Q: What surface does this nanobody cover on its target, a YlxR family protein from Atribacterota?

Target: MARKIPIRTCIGCRERKEKKALIRLVKGEEGIEIDPTGKKAGRGFYLCPRRECIDKLNLKNLSHALRAEVREEELKKLKEVLGSYVESQEKEVNNV

Starting nanobody: QVQLVESGGGLVQAGGSLRLSCAASGFTATNYNMAWFRRAPGKEREFVAYIIHPDVYTEYTDSVKGRFTISRDHAKNTVSLQMNSLRPEDTAVYYCAKFGHVRGEGRFYWGQGTRVTVSA

This is the structural model for those sequences.
Amino acid sequence: MARKIPIRTCIGCRERKEKKALIRLVKGEEGIEIDPTGKKAGRGFYLCPRRECIDKLNLKNLSHALRAEVREEELKKLKEVLGSYVESQEKEVNNV
Amino acid sequence: QVQLVESGGGLVQAGGSLRLSCAASGFTATNYNMAWFRRAPGKEREFVAYIIHPDVYTEYTDSVKGRFTISRDHAKNTVSLQMNSLRPEDTAVYYCAKFGHVRGEGRFYWGQGTRVTVSA
């Protein structure tokens, strides 16, 4: 009948949204990285592609989501990577 | 319209190198997040590497780290994948992609692929 639409919670704003509307991030061997397809093995979390939600990332919510210690350097790098990632999204919207 | 055309595939012996190229049209590739994926016979398309606008951050799947390098050439509007120390398990059709979230939805724009065969 109807397909089940996967729903996930944004770690930043705590809102439930369709999985495809969120960025999946995964902790790999060398740190936290964007998982473009959502298929990378490992523990991960979901985040809206918005600066508001990026800004809400902190050591506490990351450590809780990943069930692992997250260092300040990892958090800083993650926010920089995500900022760059959504910048291209914002540029595309502004050009429309 | 967005269009991606891969080239540079071919037959190479294990231990050899290939450089794949992806020509972008309809957009400026350095303004967007770009990636390479591959599909081996009988398997799902898998992530290989991405490069995040504006060329600041790259990541690779574990099996290619240290052997593959993603880069782009702004003047030619291309994205490249340098593949060194190739192994038979790297045999696949390689796809270039533009990816990101557009109007609140994750999207991929795919090229048609270029075949790489690595012989023992």

A: It covers one face of a helix near the C-terminus, plus neighbouring strands and loops. Structures and outcomes alike are computed predictions, not measurements. Numbering is sequential along each chain, and residues are the binder's unless labelled as the target's.

Q: True or false: mutating CDR2's His53 and Asp55 to Gly makes binding less tight.

A: False; predicted binding is far tighter. His53 lay against target Glu87 and Ser88, while Asp55 had no steady partner. Now Gly53's backbone hydrogen-bonds to target Ser88 and Pro54 meets target Ser84 and Glu87, suggesting that the glycines let the loop settle against the helix. This becomes the running best.

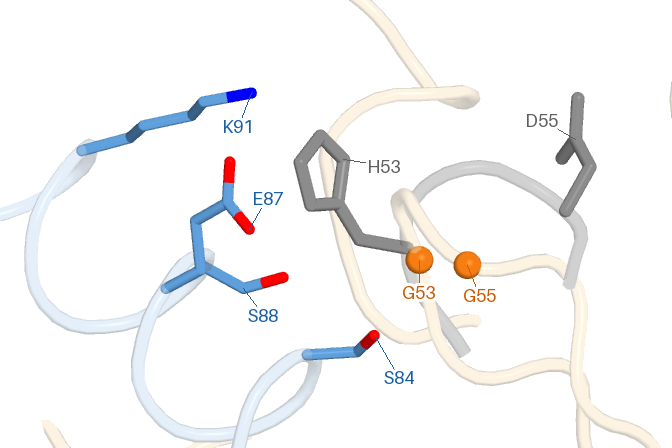
His53 and Asp55 to Gly near target Ser84, Glu87 and Ser88, with old side chains gray, new ones orange and target residues blue. Only one of the repeated predictions is pictured each time, with dashes for its possible hydrogen bonds; a bond that most other predictions lack is treated as absent in the text.

Q: What is expected from Glu59 to Tyr in CDR2 with Phe108 to Trp in CDR3?

A: Likely much weaker binding than the running best. Glu59 touched target Glu33, and Phe108 target Pro36 and Thr37. The variant cannot be placed reliably, so contacts offer no explanation.

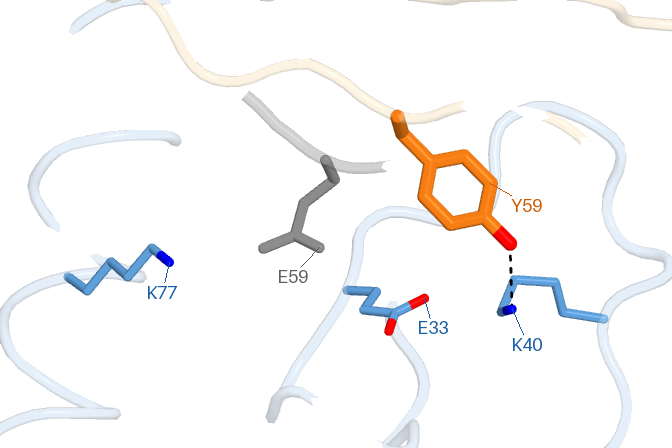
Glu59 to Tyr near target Glu33, Lys40 and Lys77.

Q: True or false: Tyr50 to Ile with Ile52 to Met, in CDR2, makes a weaker binder.

A: True, far weaker in the prediction, with no dependable placement. Tyr50 hydrogen-bonded to target Ile34's backbone, which an isoleucine side chain cannot do, and Ile52 rested on target Ser84 and Tyr85. Either mutation could be responsible.

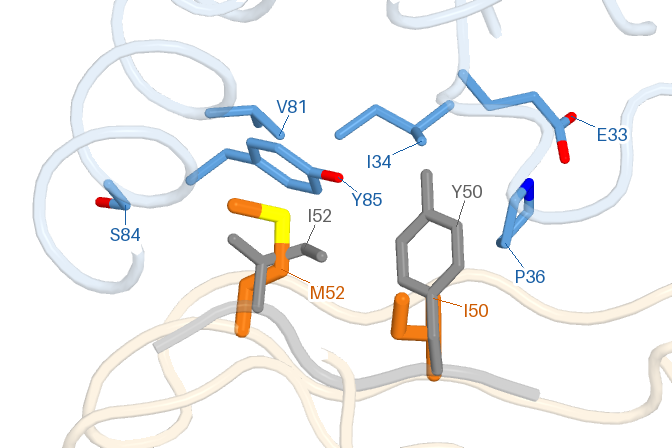
Tyr50 to Ile and Ile52 to Met, overlaid on the earlier pose, near target Ile34, Pro36 and Tyr85.

Q: True or false: with CDR1's Asn33 to Met, binding falls short of the running best.

A: True, it is predicted to bind far less well. Methionine keeps asparagine's contact with target Tyr85 and adds target Ile34 and Pro36, while Pro54 leaves target Glu87. The longer side chain may disturb the surrounding fit.

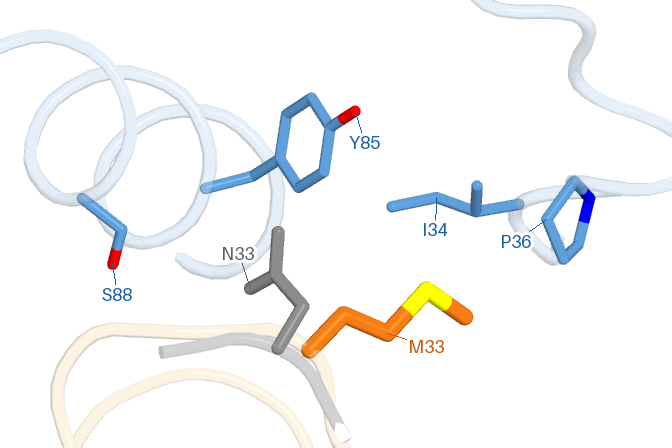
Asn33 to Met near target Ile34, Pro36 and Tyr85.

Q: Would Glu105 to Phe with Phe108 to Tyr, in CDR3, loosen the grip?

A: Yes, the modelled grip loosens greatly. Phe105 touches target Glu18 and Lys20 but loses glutamate's salt bridge to that lysine. Tyr108 trades packing for a hydrogen bond to target Pro36's backbone. Either exchange might be costly.

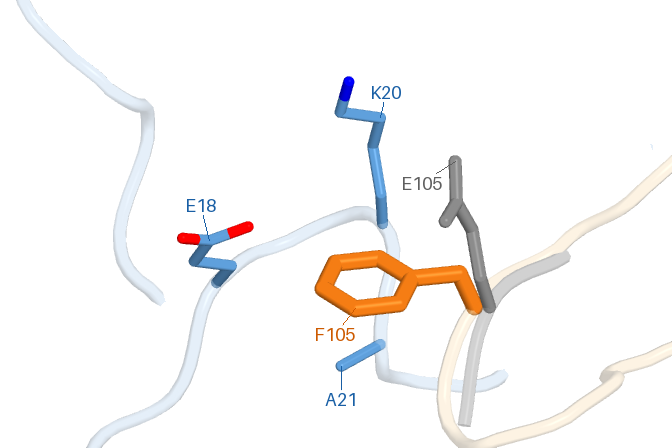
Glu105 to Phe near target Glu18 and Lys20.

Q: True or false: CDR3's Gly106 to Leu gives less tight binding.

A: False; predicted binding is tighter, and Leu106 is carried forward. Both residues make the same backbone hydrogen bond with target Lys20, and no new contact explains the gain. Leucine may restrict the loop's flexibility.

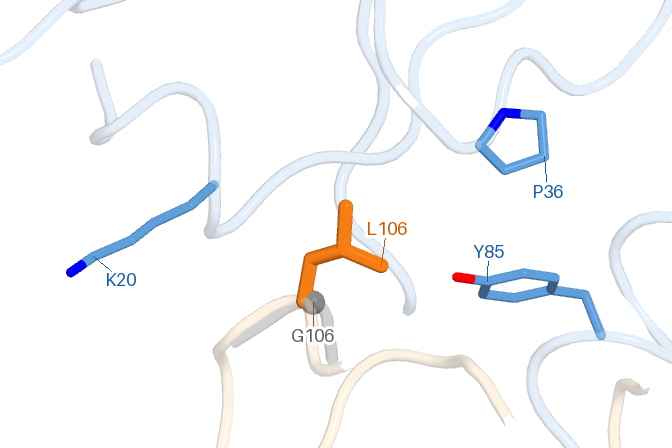
Gly106 to Leu near target Lys20, Pro36 and Tyr85.

Q: How should CDR1's Thr30 to Ser fare together with Glu59 to Val?

A: Binding likely improves, and both are kept. Neither residue at 30 makes steady contact. Val59 still touches target Glu33 but no longer sets two negative charges together, a plausible cause that this pair cannot isolate.

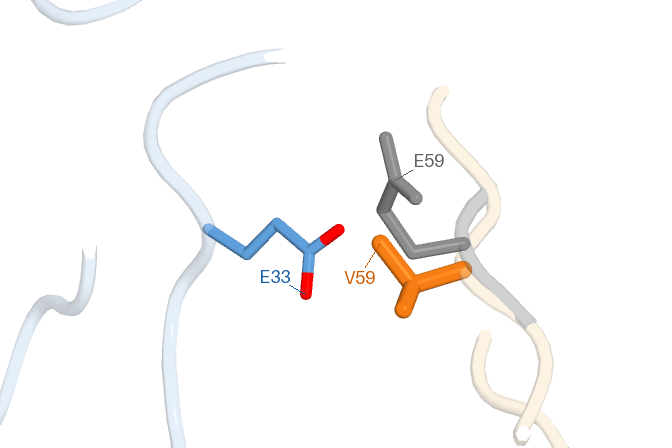
Glu59 to Val beside target Glu33.

Q: True or false: CDR2's Tyr57 to Leu weakens the binder.

A: True, it is predicted to be much weaker. Tyrosine spanned target Lys77 and Val81; leucine reaches only the valine, and Ile52 and Pro54 also lose helix contacts. The broad ring may help seat the whole loop.

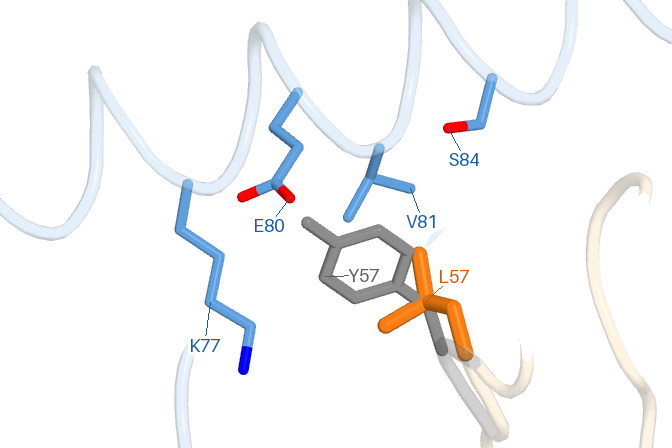
Tyr57 to Leu near target Lys77 and Val81.

Q: True or false: with Tyr50 to Met and CDR3's Gly100 to Tyr, the nanobody no longer binds as well.

A: True, computed binding is far poorer. Met50 retains packing against target Ile34 and Pro36 but loses tyrosine's hydrogen bond. Gly100 only grazed target Tyr85, whereas Tyr100 hydrogen-bonds to target Glu92. The lost bond or added bulk may outweigh that gain.

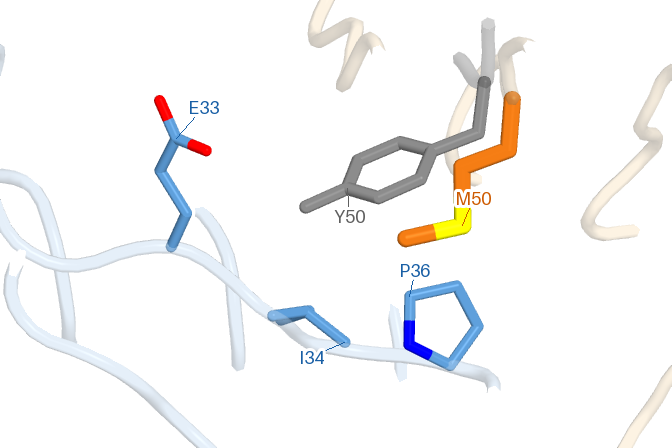
Tyr50 to Met near target Ile34 and Pro36.

Q: Would CDR3's His101 to Arg cost grip?

A: Yes, the predicted grip loosens sharply, leaving no reliable pose. Histidine hydrogen-bonded to target Tyr85 and the backbone of target Lys20 and Leu22, nestling against target Ile23 and Pro49. Long, charged arginine probably fits this niche poorly.

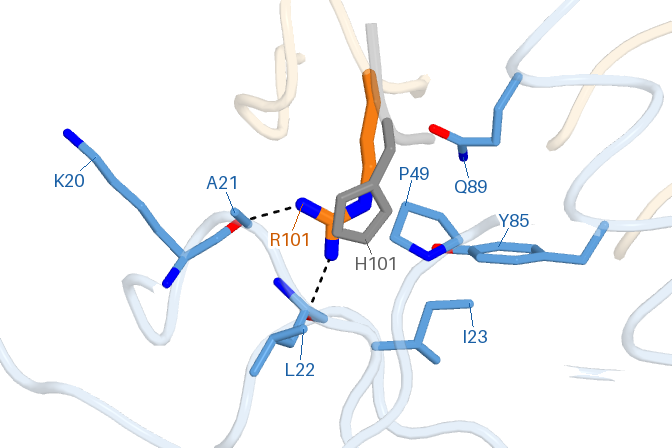
His101 to Arg near target Lys20, Leu22 and Tyr85.

Q: True or false: the variant with CDR1's Tyr32 to Pro and His101 to Tyr binds less tightly.

A: False; predicted binding is roughly equal, and neither is kept. Pro32 gives up contacts with target Ser88, Lys91 and Glu92. Tyr101 preserves much of histidine's packing and the bond to target Leu22, suggesting that another ring can fit.

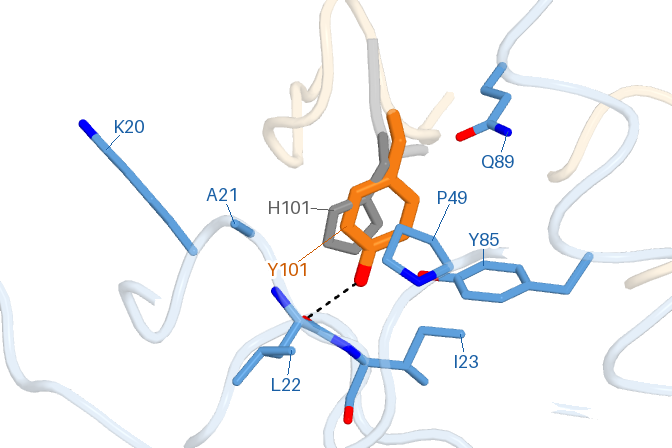
His101 to Tyr near target Leu22, Ile23 and Tyr85.

Q: What is the forecast for Gly55 to Arg with Val59 to Ile?

A: Likely impaired binding. Gly55 merely brushed target Ser84; Arg55 adds a salt bridge to target Glu87. Ile59 stays against target Glu33, but Tyr50 loses packing with target Ile34, so extra bulk may shift CDR2.

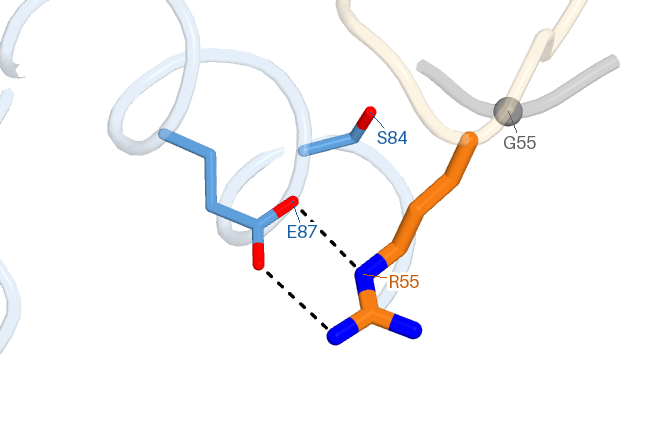
Gly55 to Arg near target Ser84 and Glu87.

Q: True or false: CDR1's Asn31 to Asp makes a weaker binder.

A: False; modelled binding barely shifts, and Asn31 stays. Both touch target Lys91, and aspartate adds a salt bridge, whose benefit may be offset by the cost of shedding water.

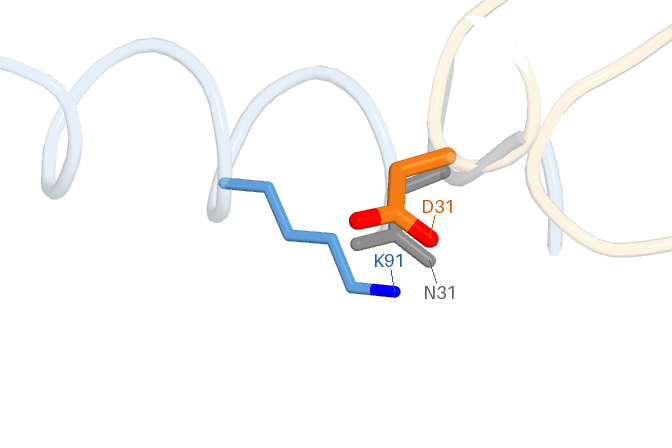
Asn31 to Asp beside target Lys91.

Q: True or false: with Val59 to Glu and Gly100 to Leu, binding drops below the running best.

A: True, predicted binding is far worse. Glu59 again puts negative charge beside target Glu33. Leu100 reaches target Glu92, unlike glycine, and Asn33 loses a hydrogen bond to target Ser88. Repulsion and crowding are both plausible.

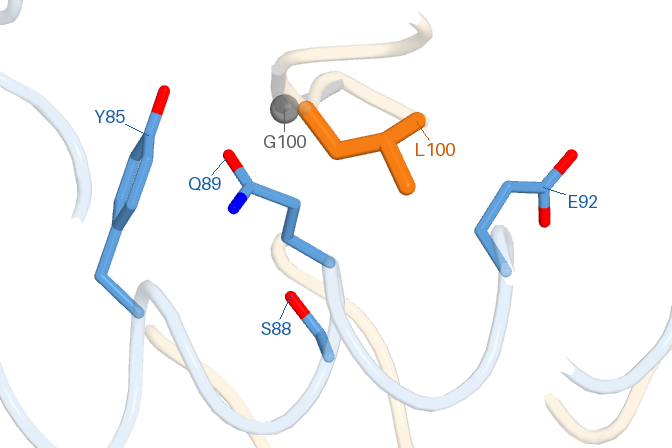
Gly100 to Leu near target Tyr85, Ser88 and Glu92.

Q: Would Tyr32 to Thr with CDR2's Val56 to Gly loosen the grip?

A: No, the predicted grip tightens, and both are kept. Thr32 replaces tyrosine's packing with a hydrogen bond to target Glu92. Position 56, previously without steady contact, skims target Ser84, and Ile52's backbone now bonds to that serine. Either mutation may improve the fit along the helix.

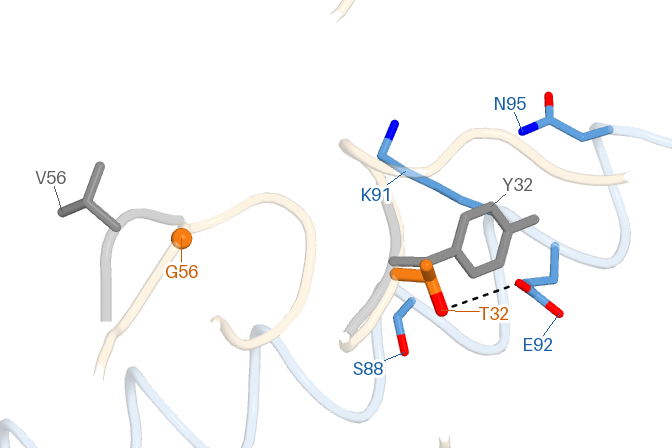
Tyr32 to Thr and Val56 to Gly, with target Ser88, Lys91 and Glu92.

Q: What is expected of Thr32 to Val with Asn33 to Asp?

A: Likely greatly impaired binding. Valine lacks the hydroxyl that bonded to target Glu92. Asp33 stays on target Tyr85 and gains hydrogen bonds to target Ser88 and Gln89, but its charge may be unwelcome there. The effects cannot be separated.

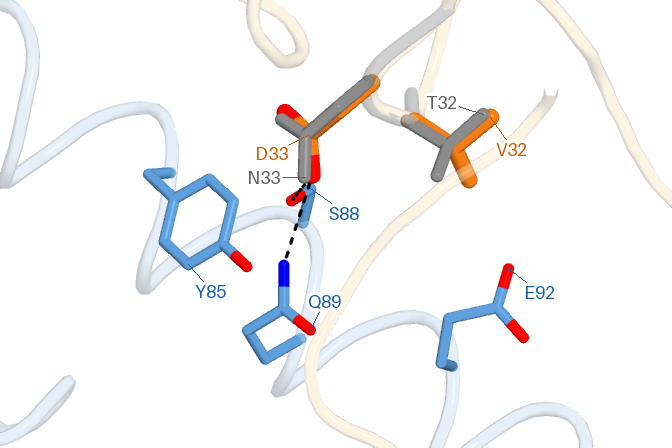
Thr32 to Val and Asn33 to Asp near target Ser88, Gln89 and Glu92.

Q: True or false: Asn31 to Leu with Phe108 to Trp weakens binding.

A: True, severely so in the prediction. The original residues touched target Lys91 and the target's Pro36 loop, respectively; the variant's placement is uncertain. Both Trp108 variants fare badly, hinting at an oversized ring, though neither isolates it.

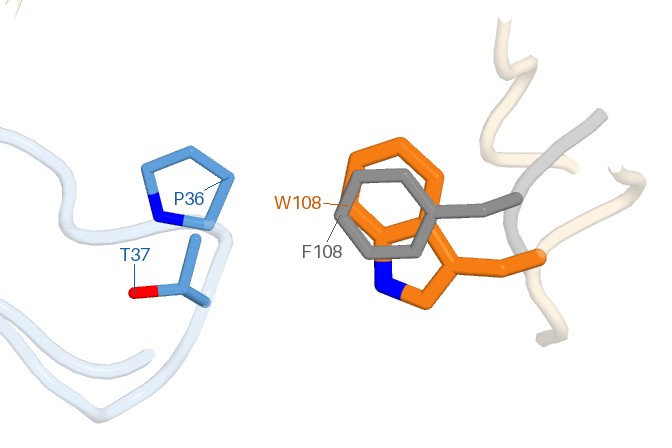
Phe108 to Trp near target Pro36 and Thr37.

Q: Which design ranks best overall?

A: The one carrying Ser30, Thr32, Gly53, Gly55, Gly56, Val59 and Leu106. It is predicted to bind far better than the start, with a confidently modelled interface.

Final nanobody: QVQLVESGGGLVQAGGSLRLSCAASGFTASNTNMAWFRRAPGKEREFVAYIIGPGGYTVYTDSVKGRFTISRDHAKNTVSLQMNSLRPEDTAVYYCAKFGHVRGELRFYWGQGTRVTVSA

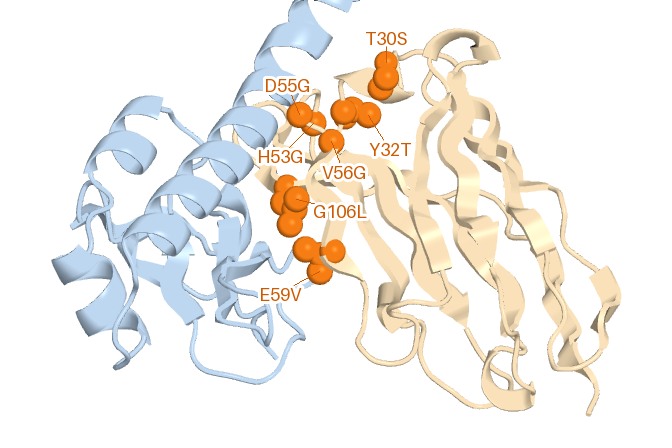
The final complex, target pale blue and binder pale orange, with side chains differing from the start as orange spheres.

Q: What does this target want from a binder?

A: The predictions favor a hydrogen-bonding ring at 101 beside target Leu22 and Tyr85, aromatic Tyr57 and small, neutral Asn33 against the helix, and leucine over glycine at 106. Less certainly, since the evidence comes from paired mutations, they favor Tyr50 and Phe108 around target Pro36, Ile52 on the helix, glycines at 53, 55 and 56, a hydroxyl at 32 for target Glu92, and uncharged Val59 beside target Glu33.

They disfavor Arg101, Met33 and Leu57, and possibly bulk at 100, negative charge at 59 and tryptophan at 108. An added contact or salt bridge does not by itself ensure better predicted binding.